# Exploring a minibinder for a PadR family regulator

The target was a PadR family transcriptional regulator.

Target sequence: MARKNTLRYILLGLLSKKKMTGYELNQSFKNEIGEFWQAKHSQIYPELARMEERGIIKHEVEITGMKLEKKVYQLTDEGKALLNEWIRTPTNELPVNRDEFVLKLYFVKDVNDPMLREIIEQQRDLHEEKRAHLLARQERIFPTRKEQEENYGHYLILSHAINRETEYANWLTSVLEEQKRQR

Starting minibinder: SRNNEGMYLSAYDVLYYAHLLAEDGYLTDEQMAAFEQGMFAETEEALEKILRILEPALEASLADMEADGEEGTEEYQDMAKFLAEVREYLQ

This is the structural model for those sequences.
Amino acid sequence: MARKNTLRYILLGLLSKKKMTGYELNQSFKNEIGEFWQAKHSQIYPELARMEERGIIKHEVEITGMKLEKKVYQLTDEGKALLNEWIRTPTNELPVNRDEFVLKLYFVKDVNDPMLREIIEQQRDLHEEKRAHLLARQERIFPTRKEQEENYGHYLILSHAINRETEYANWLTSVLEEQKRQR
Amino acid sequence: SRNNEGMYLSAYDVLYYAHLLAEDGYLTDEQMAAFEQGMFAETEEALEKILRILEPALEASLADMEADGEEGTEEYQDMAKFLAEVREYLQ
Repeated sequence: MARKNTLRYILLGLLSKKKMTGYELNQSFKNEIGEFWQAKHSQIYPELARMEERGIIKHEVEITGMKLEKKVYQLTDEGKALLNEWIRTPTNELPVNRDEFVLKLYFVKDVNDPMLREIIEQQRDLHEEKRAHLLARQERIFPTRKEQEENYGHYLILSHAINRETEYANWLTSVLEEQKRQR
Repeated sequence: SRNNEGMYLSAYDVLYYAHLLAEDGYLTDEQMAAFEQGMFAETEEALEKILRILEPALEASLADMEADGEEGTEEYQDMAKFLAEVREYLQ
């Protein structure tokens, strides 16, 4: 099974929206996917070559006025079918959450340690800042229902990210309130 | 002044090496921002600016690979070939 190569499916998904050059794919990855999936951007280019060799994408050559040969990629019928199959295949494994802050909390021995309150406050502030960033991004990308409906999947995962950061900050706020009661 | 009529560079190579060099620490965030602006502009002036950002970064990366004894690798040889193409274009 090729379930280990998520970058391939991300590129198929981006190309399902429109034809794109390698530059446009890179920018879309950075601006749309980078919040959800991290990869080295240099890996995009060899992967496009492998996808073309496999026959799931193809390109047309375009030459700009700056004498740079560009490839404009698009899905083949096989690429569309592979993407469709991947979307419909159940995601059977939940992700492993690697949260260093949670690991630090696990090893706290003294509930009354004043450093504990400080690290929790700092972490809450980080999640509140991230939430504010994501809300601003949502307002910029999805200002009306039209934009939300046109890219509904992207809207859903951004909405989820906002909810996750909100709940994380709420959890830490509740921990700080509990600490005040215990003195 | 430069004779680069009929010479075309691969956008694939330019993008690949720019991202590789940035990831390996040979380009600053400021240089990558200038690179991206140049790729968007799509003019010959923009391409020349992009390549003048890449040339010293390519040289530095190759020098470090030489210090590590990697001259015989395909990675080194491919990068050296691309640097030669960049230099030819800039001449």

All structures and binding changes described here came from a computational model assessing predicted interfaces, and none was measured.

## 1. Y8W and L20N

The first variant paired Y8W, in the binder's opening loop, with L20N, in helix 1, and was disfavored relative to the starting design. Y8 had rested against target I63 and K67, and L20 against target S42. The variant could not be placed reliably on the target, so neither the larger ring nor the new amide could be singled out. The starting design remained the current lead.

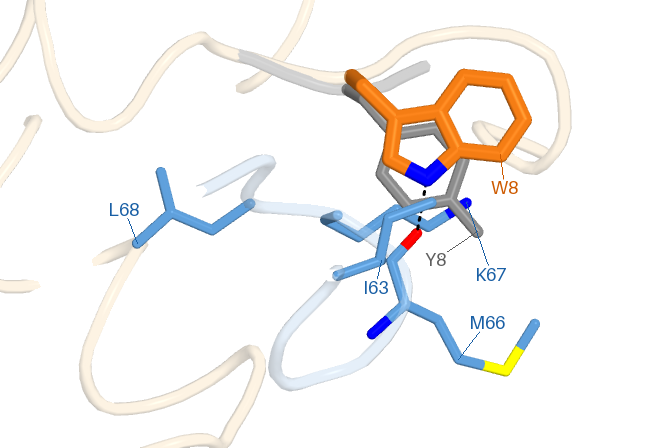
Y8W near target I63, M66, K67 and L68, with the old side chain in gray, the new one in orange and target residues in blue. In every panel, a dashed line is a polar contact in that particular model; the text goes by what most predictions agree on, which may be fewer bonds.

## 2. Y16S

Predicted affinity decreased with Y16S in helix 1. The tyrosine had lain against target S42, Y45 and P46, whereas the serine variant had no dependable binding geometry. A broad ring probably covered this helical patch in a way that a small side chain could not, and Y16 was kept.

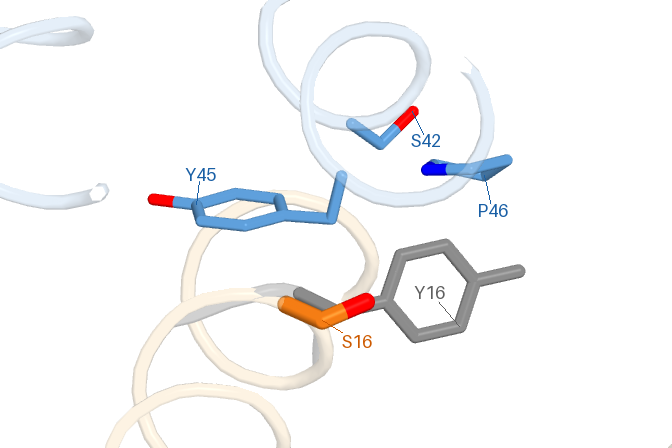
Y16S beside target S42, Y45 and P46.

## 3. L15M

L15M, also in helix 1, was predicted to be harmless but offered no gain, leaving the current lead unchanged. Methionine nestled against target Y23 and Y45 just as leucine had. The two are similar in size and both nonpolar, which may have made them interchangeable here.

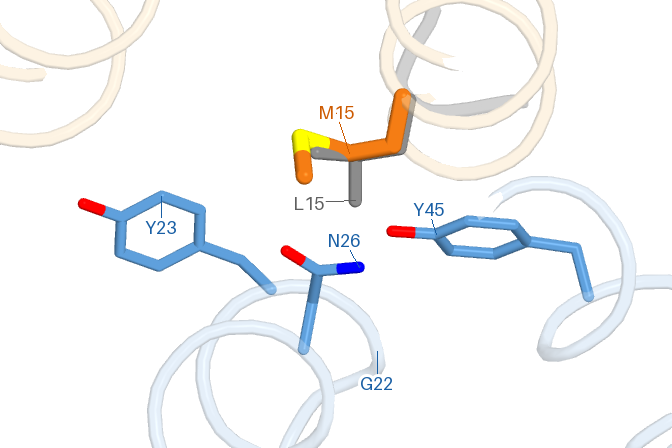
L15M among target G22, Y23, N26 and Y45.

## 4. F40E

The calculation favored F40E in helix 2, and this variant became the current lead. Phenylalanine had only grazed target Y23, while glutamate both leaned against it and formed a hydrogen bond with it. A carboxylate on a flexible arm apparently made better use of this neighbor than a nonpolar ring did.

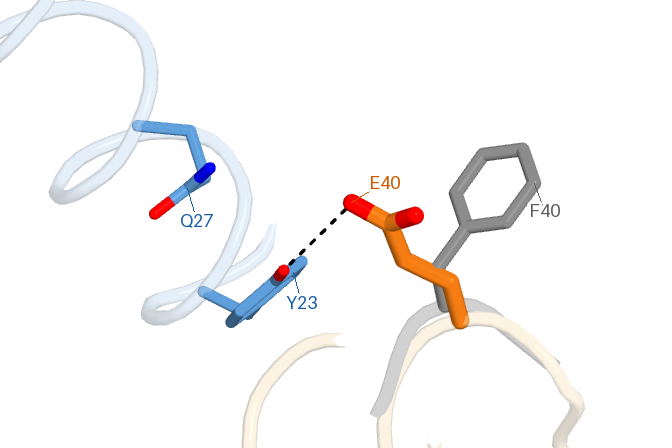
F40E next to target Y23 and Q27.

## 5. L9R and E40N

Combining L9R in the opening loop with E40N in helix 2 was computed to be strongly unfavorable, and neither was kept. The main chain of L9 had hydrogen-bonded to the main chain of target K67 and E69, but R9 held only the link to E69. Binder N40 still hydrogen-bonded to target Y23 but no longer packed against it. Either loss could have mattered, as could the shift toward positive charge on a binder facing several lysines.

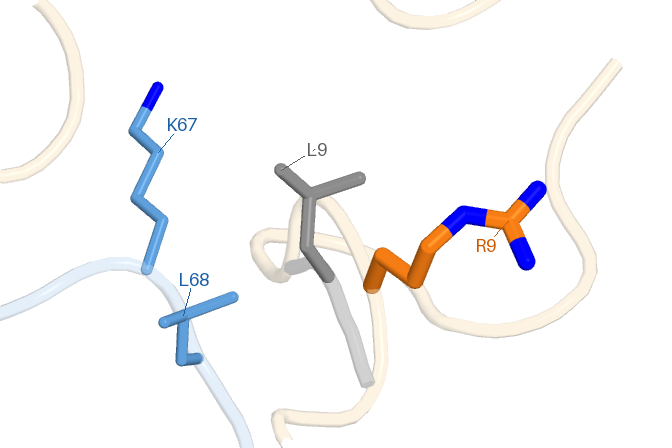
L9R alongside target K67 and L68.

## 6. E44R

E44R in helix 3 was predicted to be harmful and was dropped. Glutamate had sat against target M66 and K67 and formed a salt bridge with the lysine. Arginine merely brushed M66, suggesting that a positive side chain was a poor neighbor for K67. Binder M39 also lost contact with target L68. New hydrogen bonds, from the backbone of binder E5 to target K67 and from binder Y89 to the backbone of target M66, evidently did not compensate.

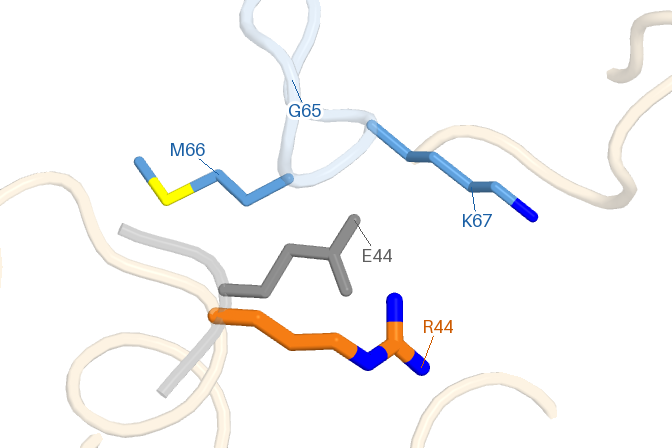
E44R near target G65, M66 and K67.

## 7. E40S

With E40S in helix 2, predicted affinity fell, so E40 stayed. Serine gave up both the hydrogen bond and the close packing with target Y23. Together with the phenylalanine result, this suggested that the position needed polarity and reach at once: serine could form hydrogen bonds in principle, but was probably too short.

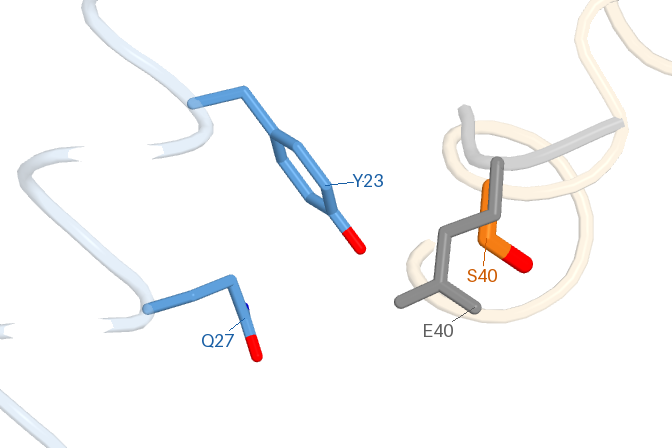
E40S with target Y23 and Q27.

## 8. S10D and L15N

S10D in the opening loop and L15N in helix 1 were together computed to be favorable, and both entered the current lead. Local contacts did little to explain why. Binder position 10 remained in marginal contact with target L68 and E69, and N15 met target Y23 and Y45 as leucine had.

Elsewhere, the backbone of binder E36 gained a hydrogen bond to target Y23. The smaller residue at 15 may have let helix 2 settle closer, or aspartate may have stabilized the start of helix 1, but neither substitution was tested alone.

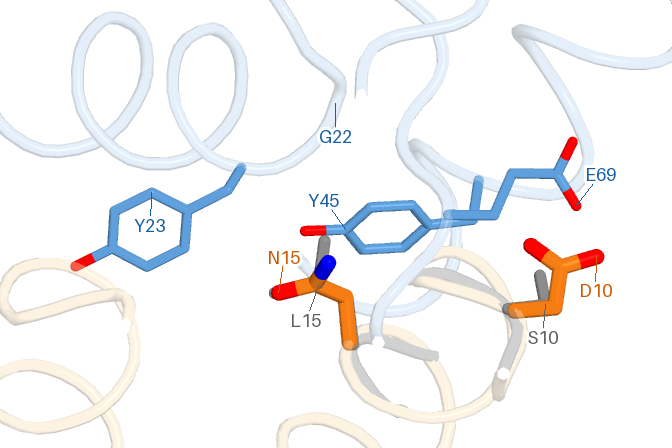
L15N and S10D with target G22, Y23, Y45 and E69.

## 9. E44R

E44R was next made in the updated lead, where predicted affinity decreased sharply, and it was discarded. Glutamate had rested against target K67, this time without a salt bridge, while arginine only skimmed target M66. Binder V14 and M39 both came away from target L68, and binder E42 lost its main-chain hydrogen bond with M66, although binder Y89 gained a bond to that residue's backbone. In both backgrounds, reversing this charge in helix 3 seemed to disturb the wider fit around the target loop.

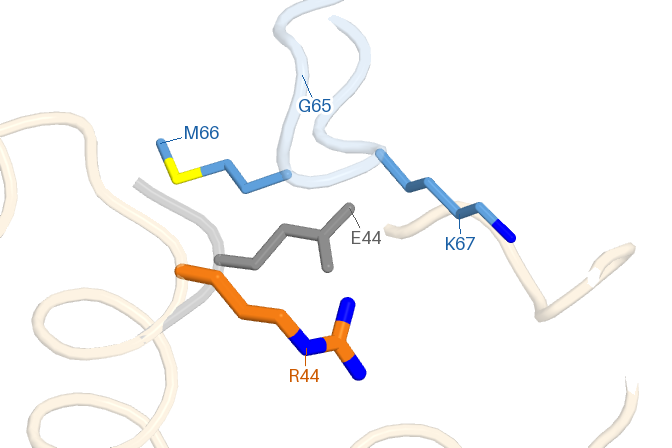
E44R in the updated lead, beside target G65, M66 and K67.

## 10. Y8W and E42Q

A variant carrying Y8W in the opening loop and E42Q in the loop after helix 2 left predicted affinity about the same and was not adopted. Tryptophan preserved the contacts with target I63 and K67 and also reached L68. Glutamine simply lay against target M66, without glutamate's salt bridge to target K70, hydrogen bond to T64 or main-chain bond with M66. Binder L47 and Y89 also lost touch with target K67. A gain at position 8 might have offset a loss at 42, or both effects might have been small.

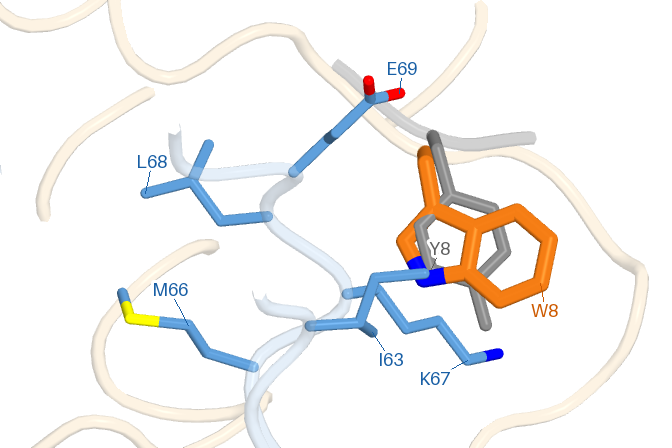
Y8W among target I63, M66, K67, L68 and E69.

## 11. L47M

The calculation disfavored L47M in helix 3, so leucine was retained. It had spanned target M66, K67 and L68, whereas methionine contacted only M66 and L68. The main-chain bond between binder E42 and target M66 disappeared too, as did the contact between binder Y89 and target K67. Leucine's branched shape probably supported this loop better than a flexible, unbranched chain.

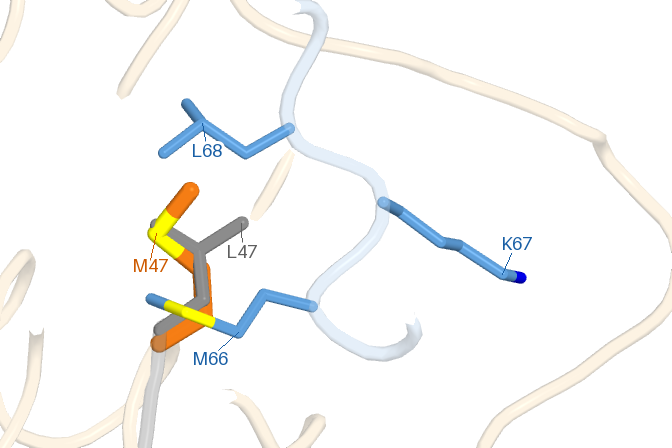
L47M facing target M66, K67 and L68.

## 12. F35Y

F35Y in helix 2 was predicted to be helpful and was carried into the current lead. Phenylalanine had made only glancing contact with target Y23, while tyrosine packed against it. No new hydrogen bond to the target appeared, so the added hydroxyl may have acted by extending the side chain or shifting its ring.

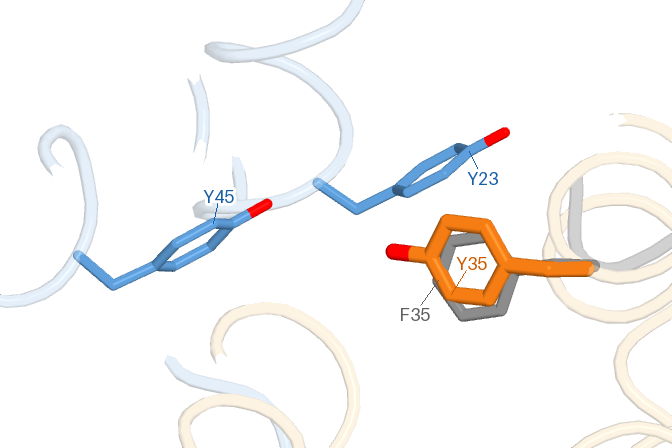
F35Y near target Y23 and Y45.

## 13. L9H and E23W

L9H in the opening loop, together with E23W in helix 1, was strongly disfavored by the calculation and set aside. L9 had paired its backbone with target K67 and E69. Binder E23 had lain against target K40 and hydrogen-bonded to the backbone of H41 and S42, as well as to the S42 side chain.

The variant yielded no trustworthy bound structure, so its contacts were unknown. Bulky tryptophan would be unlikely to reproduce the carboxylate's network, but histidine may also have contributed.

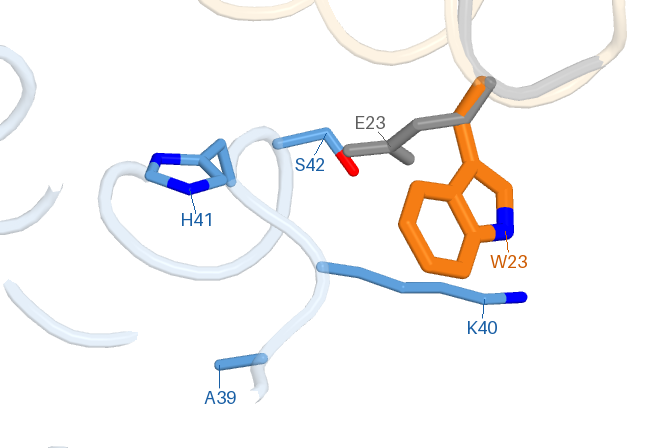
E23W, with the variant laid onto the earlier design's pose, near target A39, K40, H41 and S42.

## 14. E5D

E5D in the opening loop was computed to be roughly neutral, and the current lead stood. Both residues hydrogen-bonded to target K67 through their own backbone. Shortening the side chain preserved that bond and the negative charge, which probably explained the tolerance.

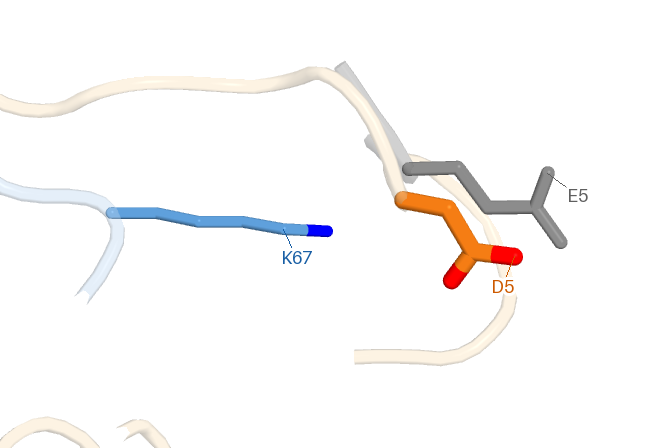
E5D beside target K67.

## 15. G38P

Predicted affinity dropped steeply with G38P in helix 2, and glycine was kept. It had scarcely met target M66, and proline made no consistent target contact. The losses lay farther away: binder E5 and H19 gave up hydrogen bonds to target K67 and N26, respectively, and binder V14 left target L68. Proline lacks the backbone NH used in helical hydrogen bonding, so it may have distorted the helix and shifted the whole binding face.

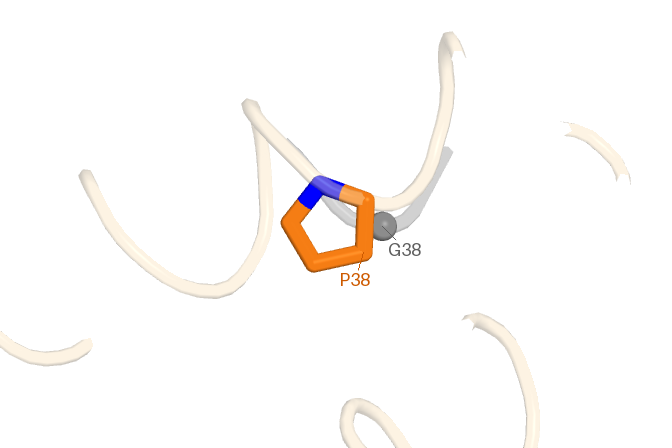
G38P, with no target residue close enough to be drawn.

## The resulting design

The best design overall was variant 12, which carried S10D, L15N, F35Y and F40E. Its predicted binding was far better than that of the starting design, and its interface was modelled with confidence.

Final sequence: SRNNEGMYLDAYDVNYYAHLLAEDGYLTDEQMAAYEQGMEAETEEALEKILRILEPALEASLADMEADGEEGTEEYQDMAKFLAEVREYLQ

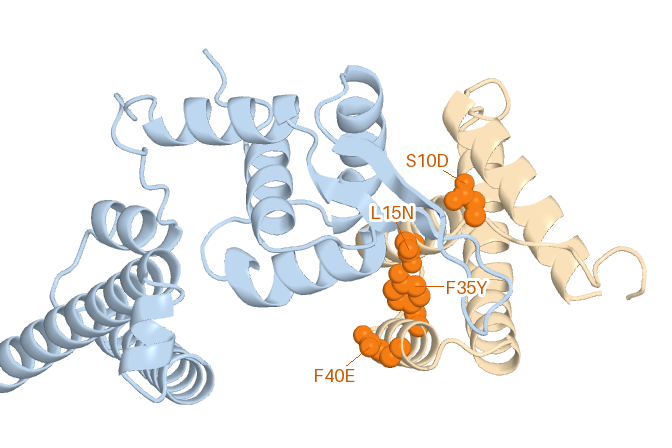
The whole final complex, with the target in pale blue, the binder in pale orange and side chains that differ from the start as orange spheres.

## What this target wants from a binder

Along helix 1, the predictions favored aromatic cover for the target's S42, Y45 and P46 patch, supplied by binder Y12, Y16 and H19. Binder H19 also hydrogen-bonded to target N26, and the carboxylate of binder E23 engaged target H41 and S42. Binder position 15 was more permissive, accepting leucine, methionine or, alongside S10D, asparagine.

Around target Y23, where the individually tested gains occurred, the calculation preferred tyrosine at binder position 35 and a long, polar glutamate at 40. Binder M39 added nonpolar contact, and binder E36 formed a salt bridge with target K30.

The target stretch from I63 to K70 was held by backbone pairing with binder L9 and A11, and by packing from binder Y8, V14 and the branched L47. In the final model, acidic binder residues E42 and E44 paired with target K70 and K67, though E42Q had been tolerated alongside Y8W.

The predictions argued against arginine at binder position 44, serine at 16 or 40, methionine at 47 and proline at 38. Substitutions at 9, 20 and 23 were disfavored only in pairs, so they call for caution without being individually ruled out.